The site on this target, a YolD-like family protein from Brevibacillus, poses a problem of mixed chemistry. Greasy methionine and valine side chains lie among charged groups and exposed backbone, so a binder must cover the nonpolar surface while giving the polar atoms suitable partners. All structures and binding effects described here are computational predictions, and none was measured experimentally.

Target sequence: MASKIDDLFAMKFMLPEHVAALAEHAYESTLVPRPVLEDDEMAEINRVICTSMNEDFAVTVRYWKETRRGYGEIRQMWGVVERVDTVRKQIKVANDAEFAWIDMRNITAVLA

Starting binder sequence: QALSREERKEILKERLEILMQMMQRRRRRRRRRRARRRRRSARARRAAAAAAAGAAADEEDALMVAEFQPLLQMLWQL

Predicted starting complex, target first:
């Protein structure tokens, strides 16, 4: 069947738009919806947030960031929890180089 | 008389802000003490570390954190 050789040839001579489409599909396949946490997971996250803010030690905050509609990737931020915005439900995490405001509803873990 | 859901939210937010301000004032004082001591000799740095360790056993800080944590979780769920 000549189709097997034709398939190999087509794969070798991919157009730029086909390469971009495959790359976009591959990226999108790595995305996850916003994680939902159990109450005990939330309590542990809150405990570490409070401890970092009170005792001034750095933590790694793992959080979900939407990059496509309803889907996103897990990112990390290293720093000390500086304060909480109770209206926006965000925490400010800062180190010597940068700071970020992270939505508490998107946090998946806070590691000491 | 029972408070409305919105009134409970506002009281919760107010208490969280008060606790956070108290924690921030204490943290700012510790940071200023550490910064002053880092500009001084190694001997002064050892004295500051010992004093900070003593202050770290502060029961008032532990009680504030213990109150703050569950209130924050309640706000998160609202």
């Amino acid at each position: 069947m000549a189709s097997k050789i034709d398939d190999l040839f087509a794969m070798k001579f991919m157009l730029p738009e086909h390469v971009a489409a495959l790359a976009e599909h591959a990226y999108e396949s790595t995305l996850v919806p916003r994680p939902v946490l159990e109450d005990d997971e939330m309590a542990e996250i809150n405990r570490v947030i409070c401890t970092s803010m009170n005792e001034d030690f750095a933590v790694t905050v793992r959080y979900w960031k939407e990059t496509r509609r309803g889907y996103g990737e897990i990112r990390q931020m290293w720093g000390v929890v500086e304060r909480v915005d109770t209206v926006r439900k965000q925490i400010k995490v800062a180190n010597d180089a940068e700071f970020a405001w992270i939505d508490m509803r998107n946090i998946t873990a806070v590691l000491a | 008389q029972a408070l409305s859901r919105e009134e409970r939210k506002e009281i919760l937010k107010e208490r969280l802000e008060i606790l956070m301000q108290m924690m921030q004032r204490r943290r700012r004082r510790r940071r200023r003490r550490r910064a002053r001591r880092r500009r001084r000799s190694a001997r002064a740095r050892r004295a500051a570390a010992a004093a900070a360790a003593g202050a770290a056993a502060d029961e008032e800080d532990a009680l504030m954190v213990a109150e703050f944590q569950p209130l924050l979780q309640m706000l998160w769920q609202l």

The binder is a 78-residue miniprotein that meets the target with its first and third helices. Each design edits the incumbent, meaning the best binder so far, and is compared with it.

## Design 1: W76→L

Binder W76, near the end of the third helix, rests against target M42, I45, N46, M104 and R105. W76→L is predicted to make the binder bind better, and this design becomes the incumbent.

The leucine settles against target K89 and M104, while binder F68 gains target V84 and binder Q73 gains target M42. The smaller hydrophobic side chain may let the whole helix seat more comfortably.

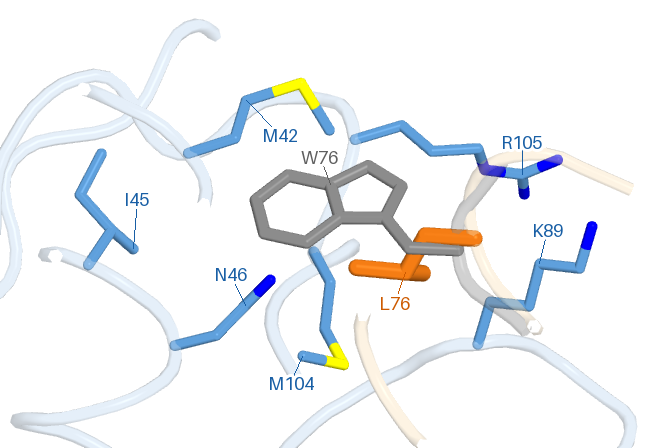
W76→L among target M42, N46, K89 and M104, with the old side chain gray, the new one orange and target residues blue. Throughout, dashed lines are the polar contacts of just the one model drawn; the text counts only contacts that most of the models share.

## Design 2: E17→Q/R27→A/Q69→F

In the first helix, binder E17 grazes target T86, while binder R27 hydrogen-bonds to the backbone of target M53 and V81, lies against D56 and forms a salt bridge with E82. Binder Q69, in the third helix, contacts target N46 and R47. Predicted affinity falls far below the incumbent's, and the edits are dropped.

No reliable bound structure emerges. Alanine can replace none of the arginine's polar bonds, which is a plausible cause, but the other edits may contribute.

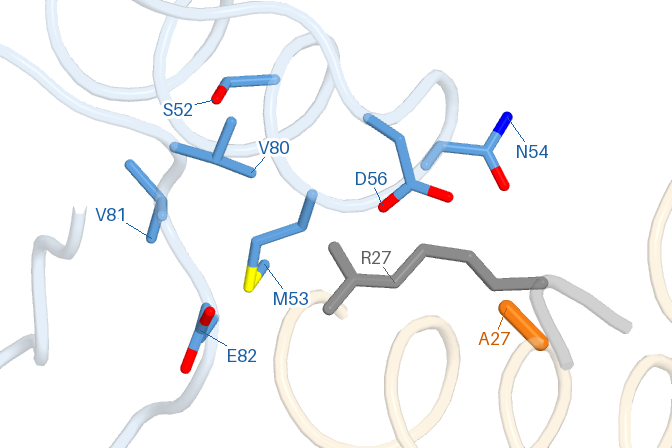
R27→A beside target M53, D56, V81 and E82.

## Design 3: L75→N/L76→Y

Binder L75 sits on target T86, and binder L76 on target K89 and M104. With these edits, binding is likely to be much poorer, so both leucines stay.

The complex cannot be modelled with confidence. A polar amide and a bulky ring may together spoil this hydrophobic end of the helix.

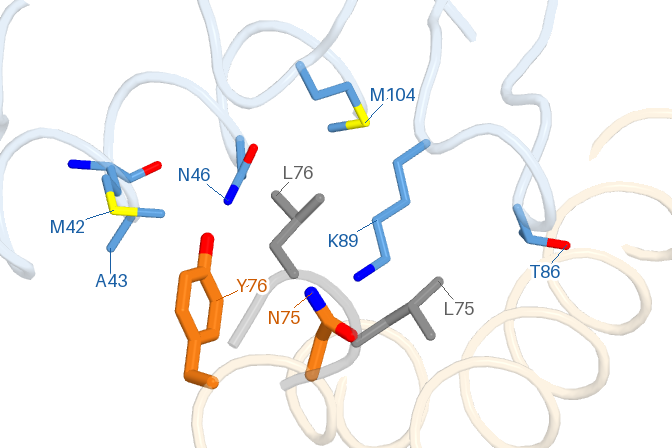
L75→N/L76→Y laid onto the earlier design's pose, near target T86, K89 and M104.

## Design 4: F68→K/L76→A

Binder F68, in the third helix, covers target C50, M53 and V84, and binder L76 meets target K89 and M104. The pair is predicted to make the binder bind far worse and is discarded.

Again the placement is uncertain. Lysine would bring a charge to a nonpolar patch and alanine would remove packing, though their effects cannot be separated.

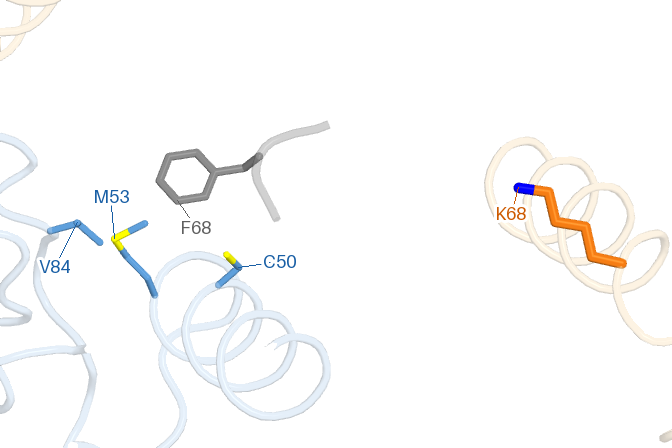
F68→K laid onto the earlier design's pose, facing target C50, M53 and V84.

## Design 5: E17→D

Binder E17 makes only glancing contact with the target's loop residue T86. Computed affinity shows no real departure from the incumbent, which keeps E17.

The shorter aspartate hydrogen-bonds to target T86, and the backbone of binder L75 bonds to target K89. Such bonds may gain little because they replace bonds to water.

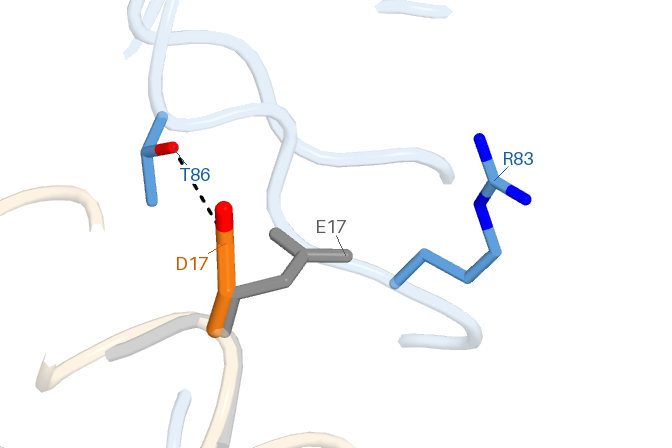
E17→D near target R83 and T86.

## Design 6: A56→I

Binder A56, in the third helix, has no lasting contact with the target. With isoleucine here, binding is likely to be comparable, and the edit is not kept.

The isoleucine is also out of reach, which probably explains the indifference. Hydrogen bonds appear elsewhere, from binder Q73 and L75 to target D39 and K89, without evident benefit.

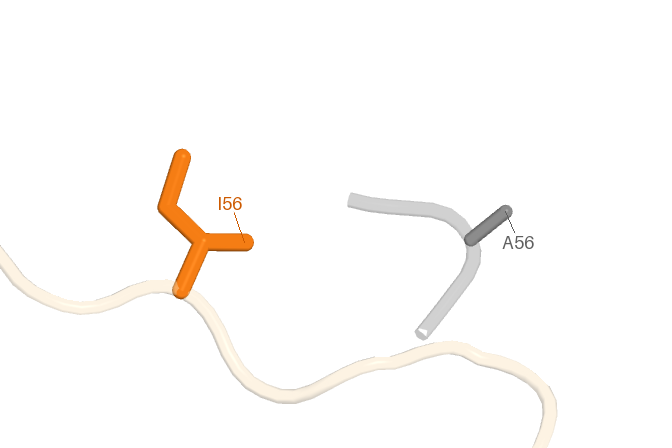
A56→I, with the old binder laid onto the new pose and no target residue close enough to draw.

## Design 7: F68→I

The ring of binder F68 spans target C50, M53 and V84. F68→I is predicted to make the binder bind worse, so the incumbent stands.

Isoleucine reaches only target C50. Binder R27 and V65 pick up packing on target M53 and C50, but binder Q73 loses its hydrogen bond to target N46. The branched side chain seems too short to cover the patch.

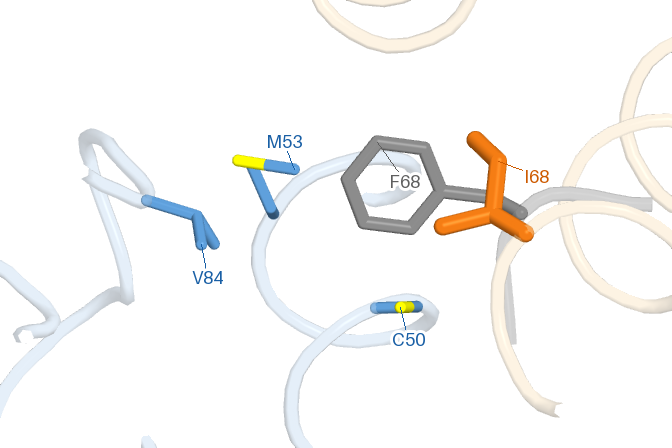
F68→I against target C50, M53 and V84.

## Design 8: F68→L

Leucine now replaces the same binder ring over target C50, M53 and V84. Predicted affinity declines from the incumbent's, and F68 remains.

Leucine too keeps only target C50, and the bond from binder Q73 to target N46 is again lost. Since differently branched side chains fare alike, hydrophobicity without the ring's reach appears insufficient.

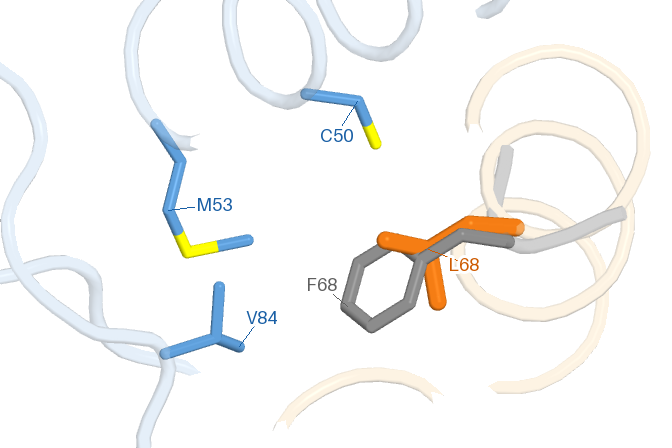
F68→L against target C50, M53 and V84.

## Design 9: E17→Q/M23→E/R27→K

Along the first helix, binder E17 brushes target T86 and binder M23 leans on target N54. Binder R27 bonds to target E82 and the backbone of M53 and V81. If these edits are made, binding is likely to be much poorer, and none is retained.

There is no trustworthy pose. Lysine keeps the charge but lacks arginine's broad array of hydrogen-bond donors, and the new glutamate could be repelled by the acidic site. E17→Q, shared with design 2, cannot be excluded either.

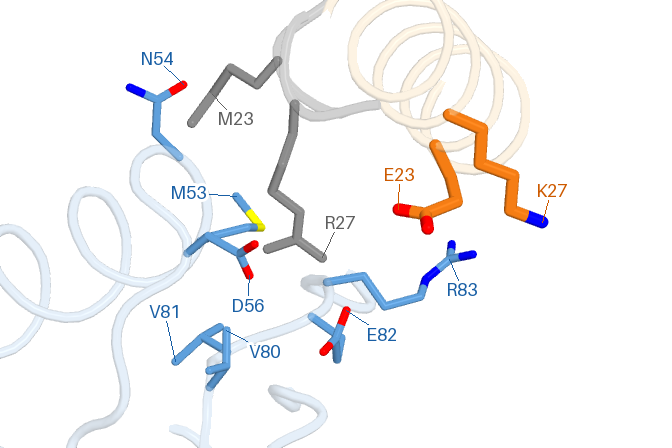
M23→E/R27→K laid onto the earlier design's pose, near target M53, N54, D56 and E82.

## Design 10: R34→E

Binder R34, farther along the first helix, only just reaches target D56. Reversing its charge is predicted to make the binder bind worse, so the arginine stays.

The glutamate finds no steady partner. Repulsion from target D56 is a likely reason, since charges act on each other even without close contact.

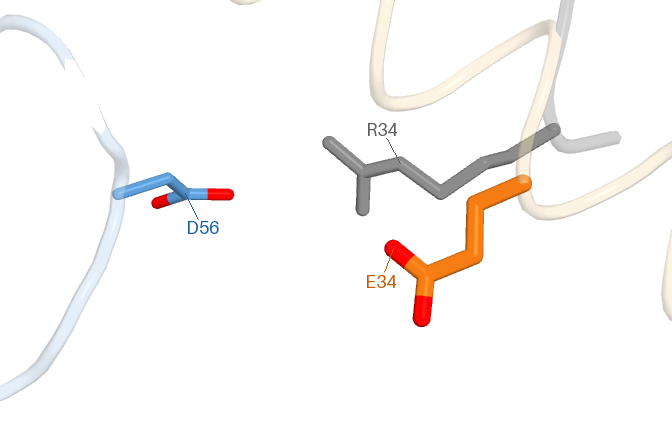
R34→E near target D56.

## Design 11: K13→V/M20→Q

In the first helix, binder K13 lies against target T86, and binder M20 against target M53, R83 and V84. Predicted affinity improves greatly over the incumbent's, and both edits are carried forward.

Valine keeps the contact with target T86. Glutamine packs on target V84 and hydrogen-bonds to its backbone, while binder Q69 gains a bond to the backbone of target A43. An amide can satisfy the exposed edge of a strand as methionine cannot, which may explain the gain, but neither edit is tested alone.

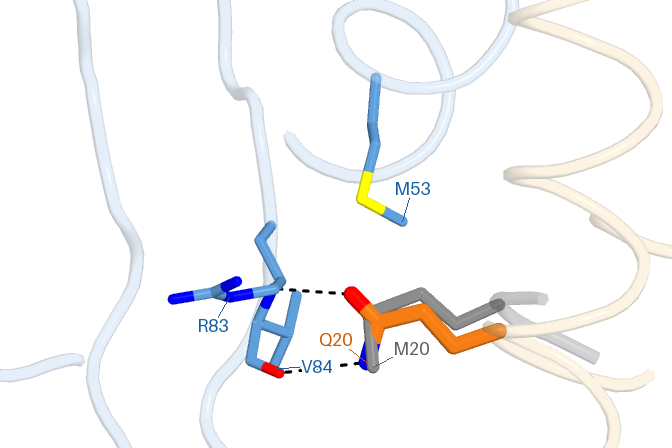
M20→Q beside target M53, R83 and V84.

## Design 12: Q73→N

Binder Q73, in the third helix, touches target M42 and A43 and hydrogen-bonds to N46. With the shorter amide, binding is likely to be comparable, and the incumbent is unchanged.

Asparagine gives up target M42 but keeps A43 and the bond to N46, which may be the more useful contacts. Binder Q69 loses its bond to target A43 at no apparent cost.

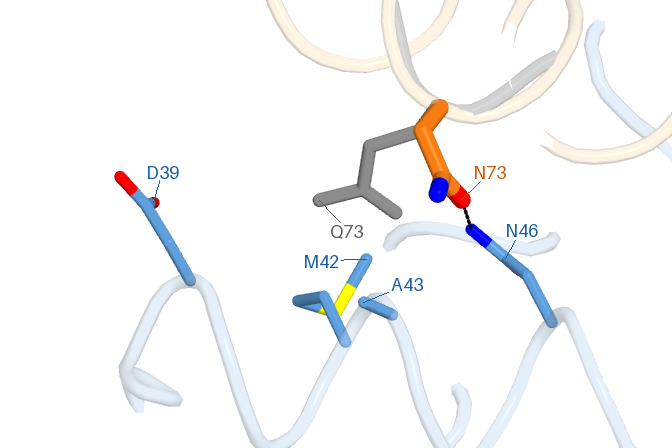
Q73→N near target M42, A43 and N46.

## Design 13: Q69→T

Binder Q69 bonds to the backbone of target A43 and lies along N46, R47 and C50. Q69→T is predicted to leave the binder binding much as before, and it is not adopted.

Threonine retains target N46 and R47, while binder D61, V65 and L72 gain target N54, C50 and N46, respectively. These neighbours may compensate for the shorter side chain.

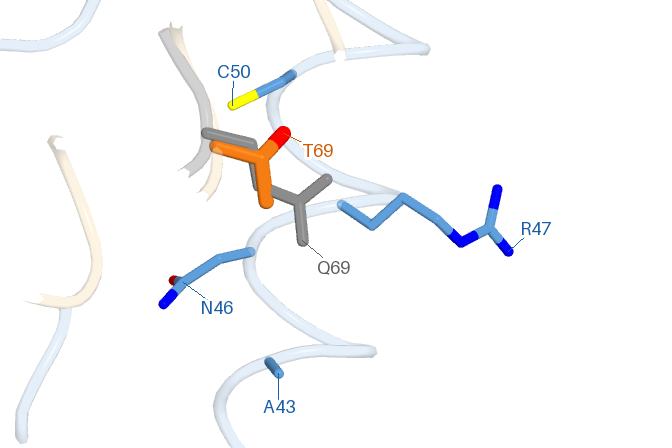
Q69→T along target A43, N46, R47 and C50.

## Design 14: Q20→M/Q69→R/L72→A

Binder Q20 bonds to the backbone of target V84, binder Q69 contacts target A43, N46, R47 and C50, and binder L72 rests on target M104. Computed affinity drops far below the incumbent's, and the design is set aside.

No dependable complex is obtained. The edits remove a backbone bond, put a positive charge near target R47 and shrink a hydrophobic contact, and any of these could be responsible.

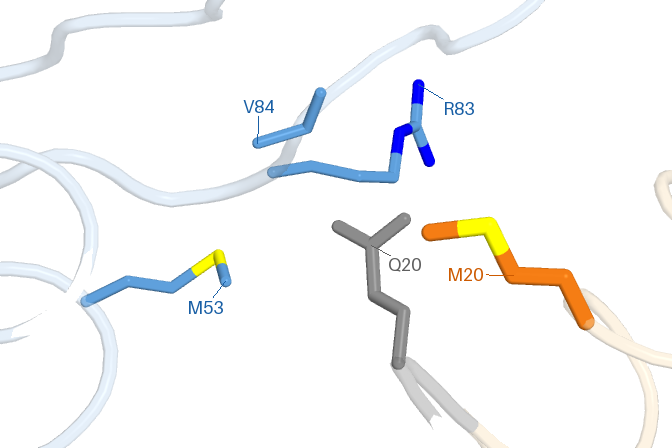
Q20→M laid onto the earlier design's pose, beside target M53, R83 and V84.

## Design 15: Q20→D/Q73→Y/Q77→L

Binder Q20 bonds to the backbone of target V84. Binder Q73 touches target M42 and A43 and bonds to N46, while binder Q77 skims target D39. With these edits, binding is likely to be much poorer, so none is kept.

Aspartate trades the backbone bond for a salt bridge with target R83. Tyrosine packs on target M42, A43 and N46 without a hydrogen bond, and leucine hardly reaches M42. Binder R27 also loses its salt bridge to target E82. The new contacts apparently cannot repay the lost polar bonds.

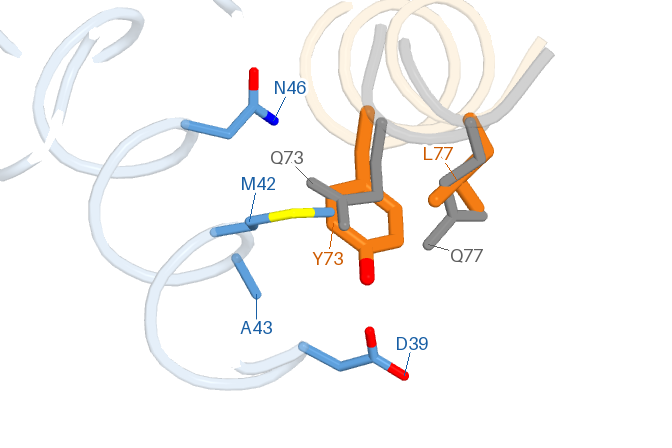
Q73→Y/Q77→L near target D39, M42, A43 and N46.

## Design 16: F68→Y

Binder F68 still covers target C50, M53 and V84. Adding a hydroxyl is predicted to make the binder bind no differently, and phenylalanine is retained.

Tyrosine loses target V84 but holds C50 and M53. Isoleucine and leucine both lose M53 as well, suggesting that an aromatic ring reaching this methionine is what matters.

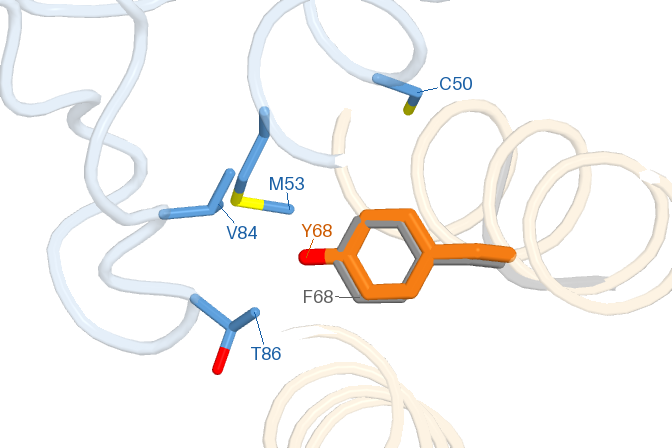
F68→Y against target C50, M53 and V84.

## Design 17: R34→I/Q73→T/L76→K

In the incumbent, binder R34 forms a salt bridge with target D56, binder Q73 bonds to target N46, and binder L76 nestles among target M42, K89 and M104. Predicted affinity declines steeply, and the incumbent stands.

The binder cannot be placed reliably. Isoleucine cannot form the salt bridge, threonine may fall short of target N46, and lysine could clash electrostatically with target K89, but no single cause is isolated.

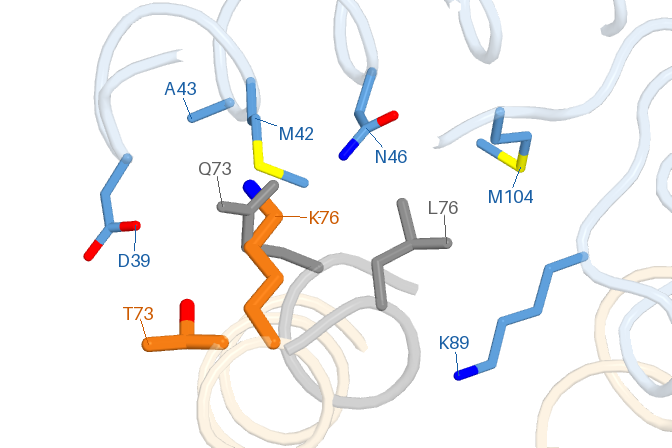
Q73→T/L76→K laid onto the earlier design's pose, near target M42, N46, K89 and M104.

## Design 18: E17→R/R30→K/L76→V

Binder E17 grazes target T86 and V87, binder R30 bonds to the backbone of target N54, and binder L76 contacts target M42, K89 and M104. If all three are changed, binding is likely to be far poorer, and the edits are dropped.

The new arginine has no stable contact, the lysine merely brushes target N54, and the valine meets target M104 and R105 while leaving M42 and K89. Small losses along both helices may add up.

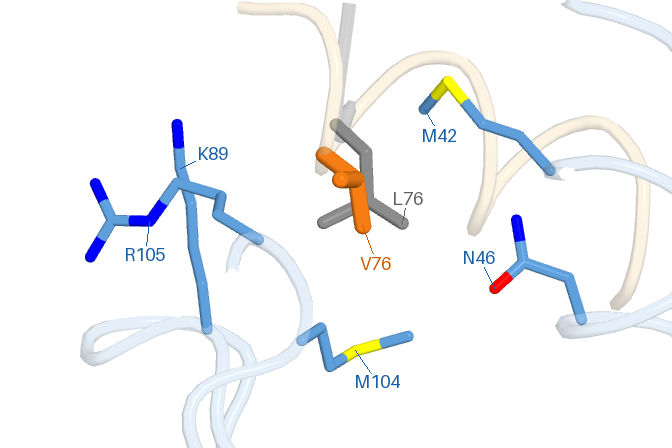
L76→V among target M42, K89, M104 and R105.

## Design 19: E17→D/P70→R/Q73→N

Binder E17 lightly touches target T86 and V87. Binder P70, in the third helix, makes no steady target contact, and binder Q73 meets target M42, A43 and N46. Together the edits are predicted to make the binder bind better, and all are carried forward.

Aspartate hydrogen-bonds to target T86, asparagine keeps target A43 and the bond to N46, and arginine stays clear of the target. E17→D and Q73→N each changed little alone in earlier designs, so the contacts do not explain the gain. Replacing proline may steady the helix, but P70→R is never isolated.

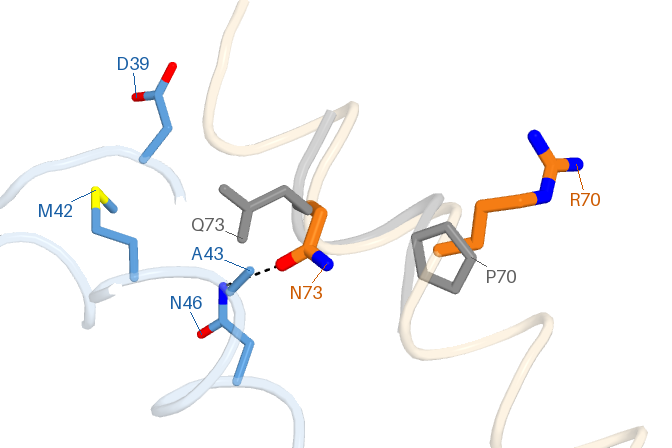
P70→R/Q73→N, with target D39, M42, A43 and N46.

## What this target wants from a binder

Design 19 is the best overall, carrying K13→V/E17→D/M20→Q/P70→R/Q73→N/W76→L. It is predicted to bind far better than the starting binder, with a confidently modelled interface.

Final binder sequence: QALSREERKEILVERLDILQQMMQRRRRRRRRRRARRRRRSARARRAAAAAAAGAAADEEDALMVAEFQRLLNMLLQL

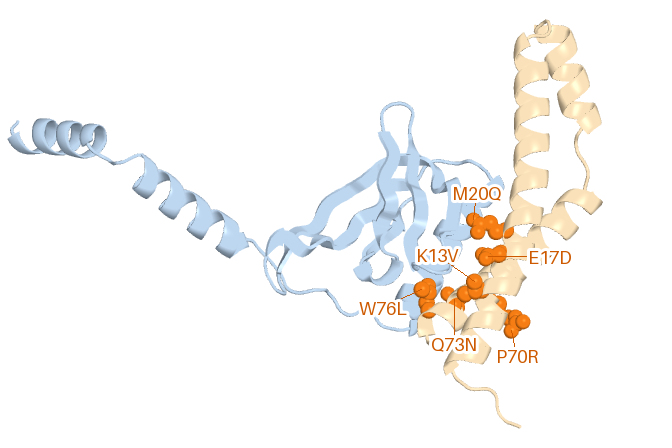
The final complex, with the target pale blue, the binder pale orange and side chains that differ from the start as orange spheres.

On the binder's first helix, the predictions favor arginines at 27, 30, 31 and 34, facing target N54, D56, E82 and nearby backbone. They also favor amides at 20 and 24, bonding to the backbone of target V84 and E82, with V13, L16 and D17 around target T86. Much of this rests on grouped edits or modelled contacts alone.

On the third helix, they favor an aromatic ring at 68 over target C50 and M53, and leucine rather than tryptophan at 76 beside target K89 and M104. Binder L72 and L75 add packing on target M104 and T86. Either amide suits position 73 opposite target N46, and position 69 accepts glutamine or threonine.

The predictions argue against isoleucine or leucine at binder position 68 and an acid at 34. More tentatively, they disfavor replacing binder R27, losing the backbone bond from Q20, or putting small, polar or charged residues in place of the third helix's leucines.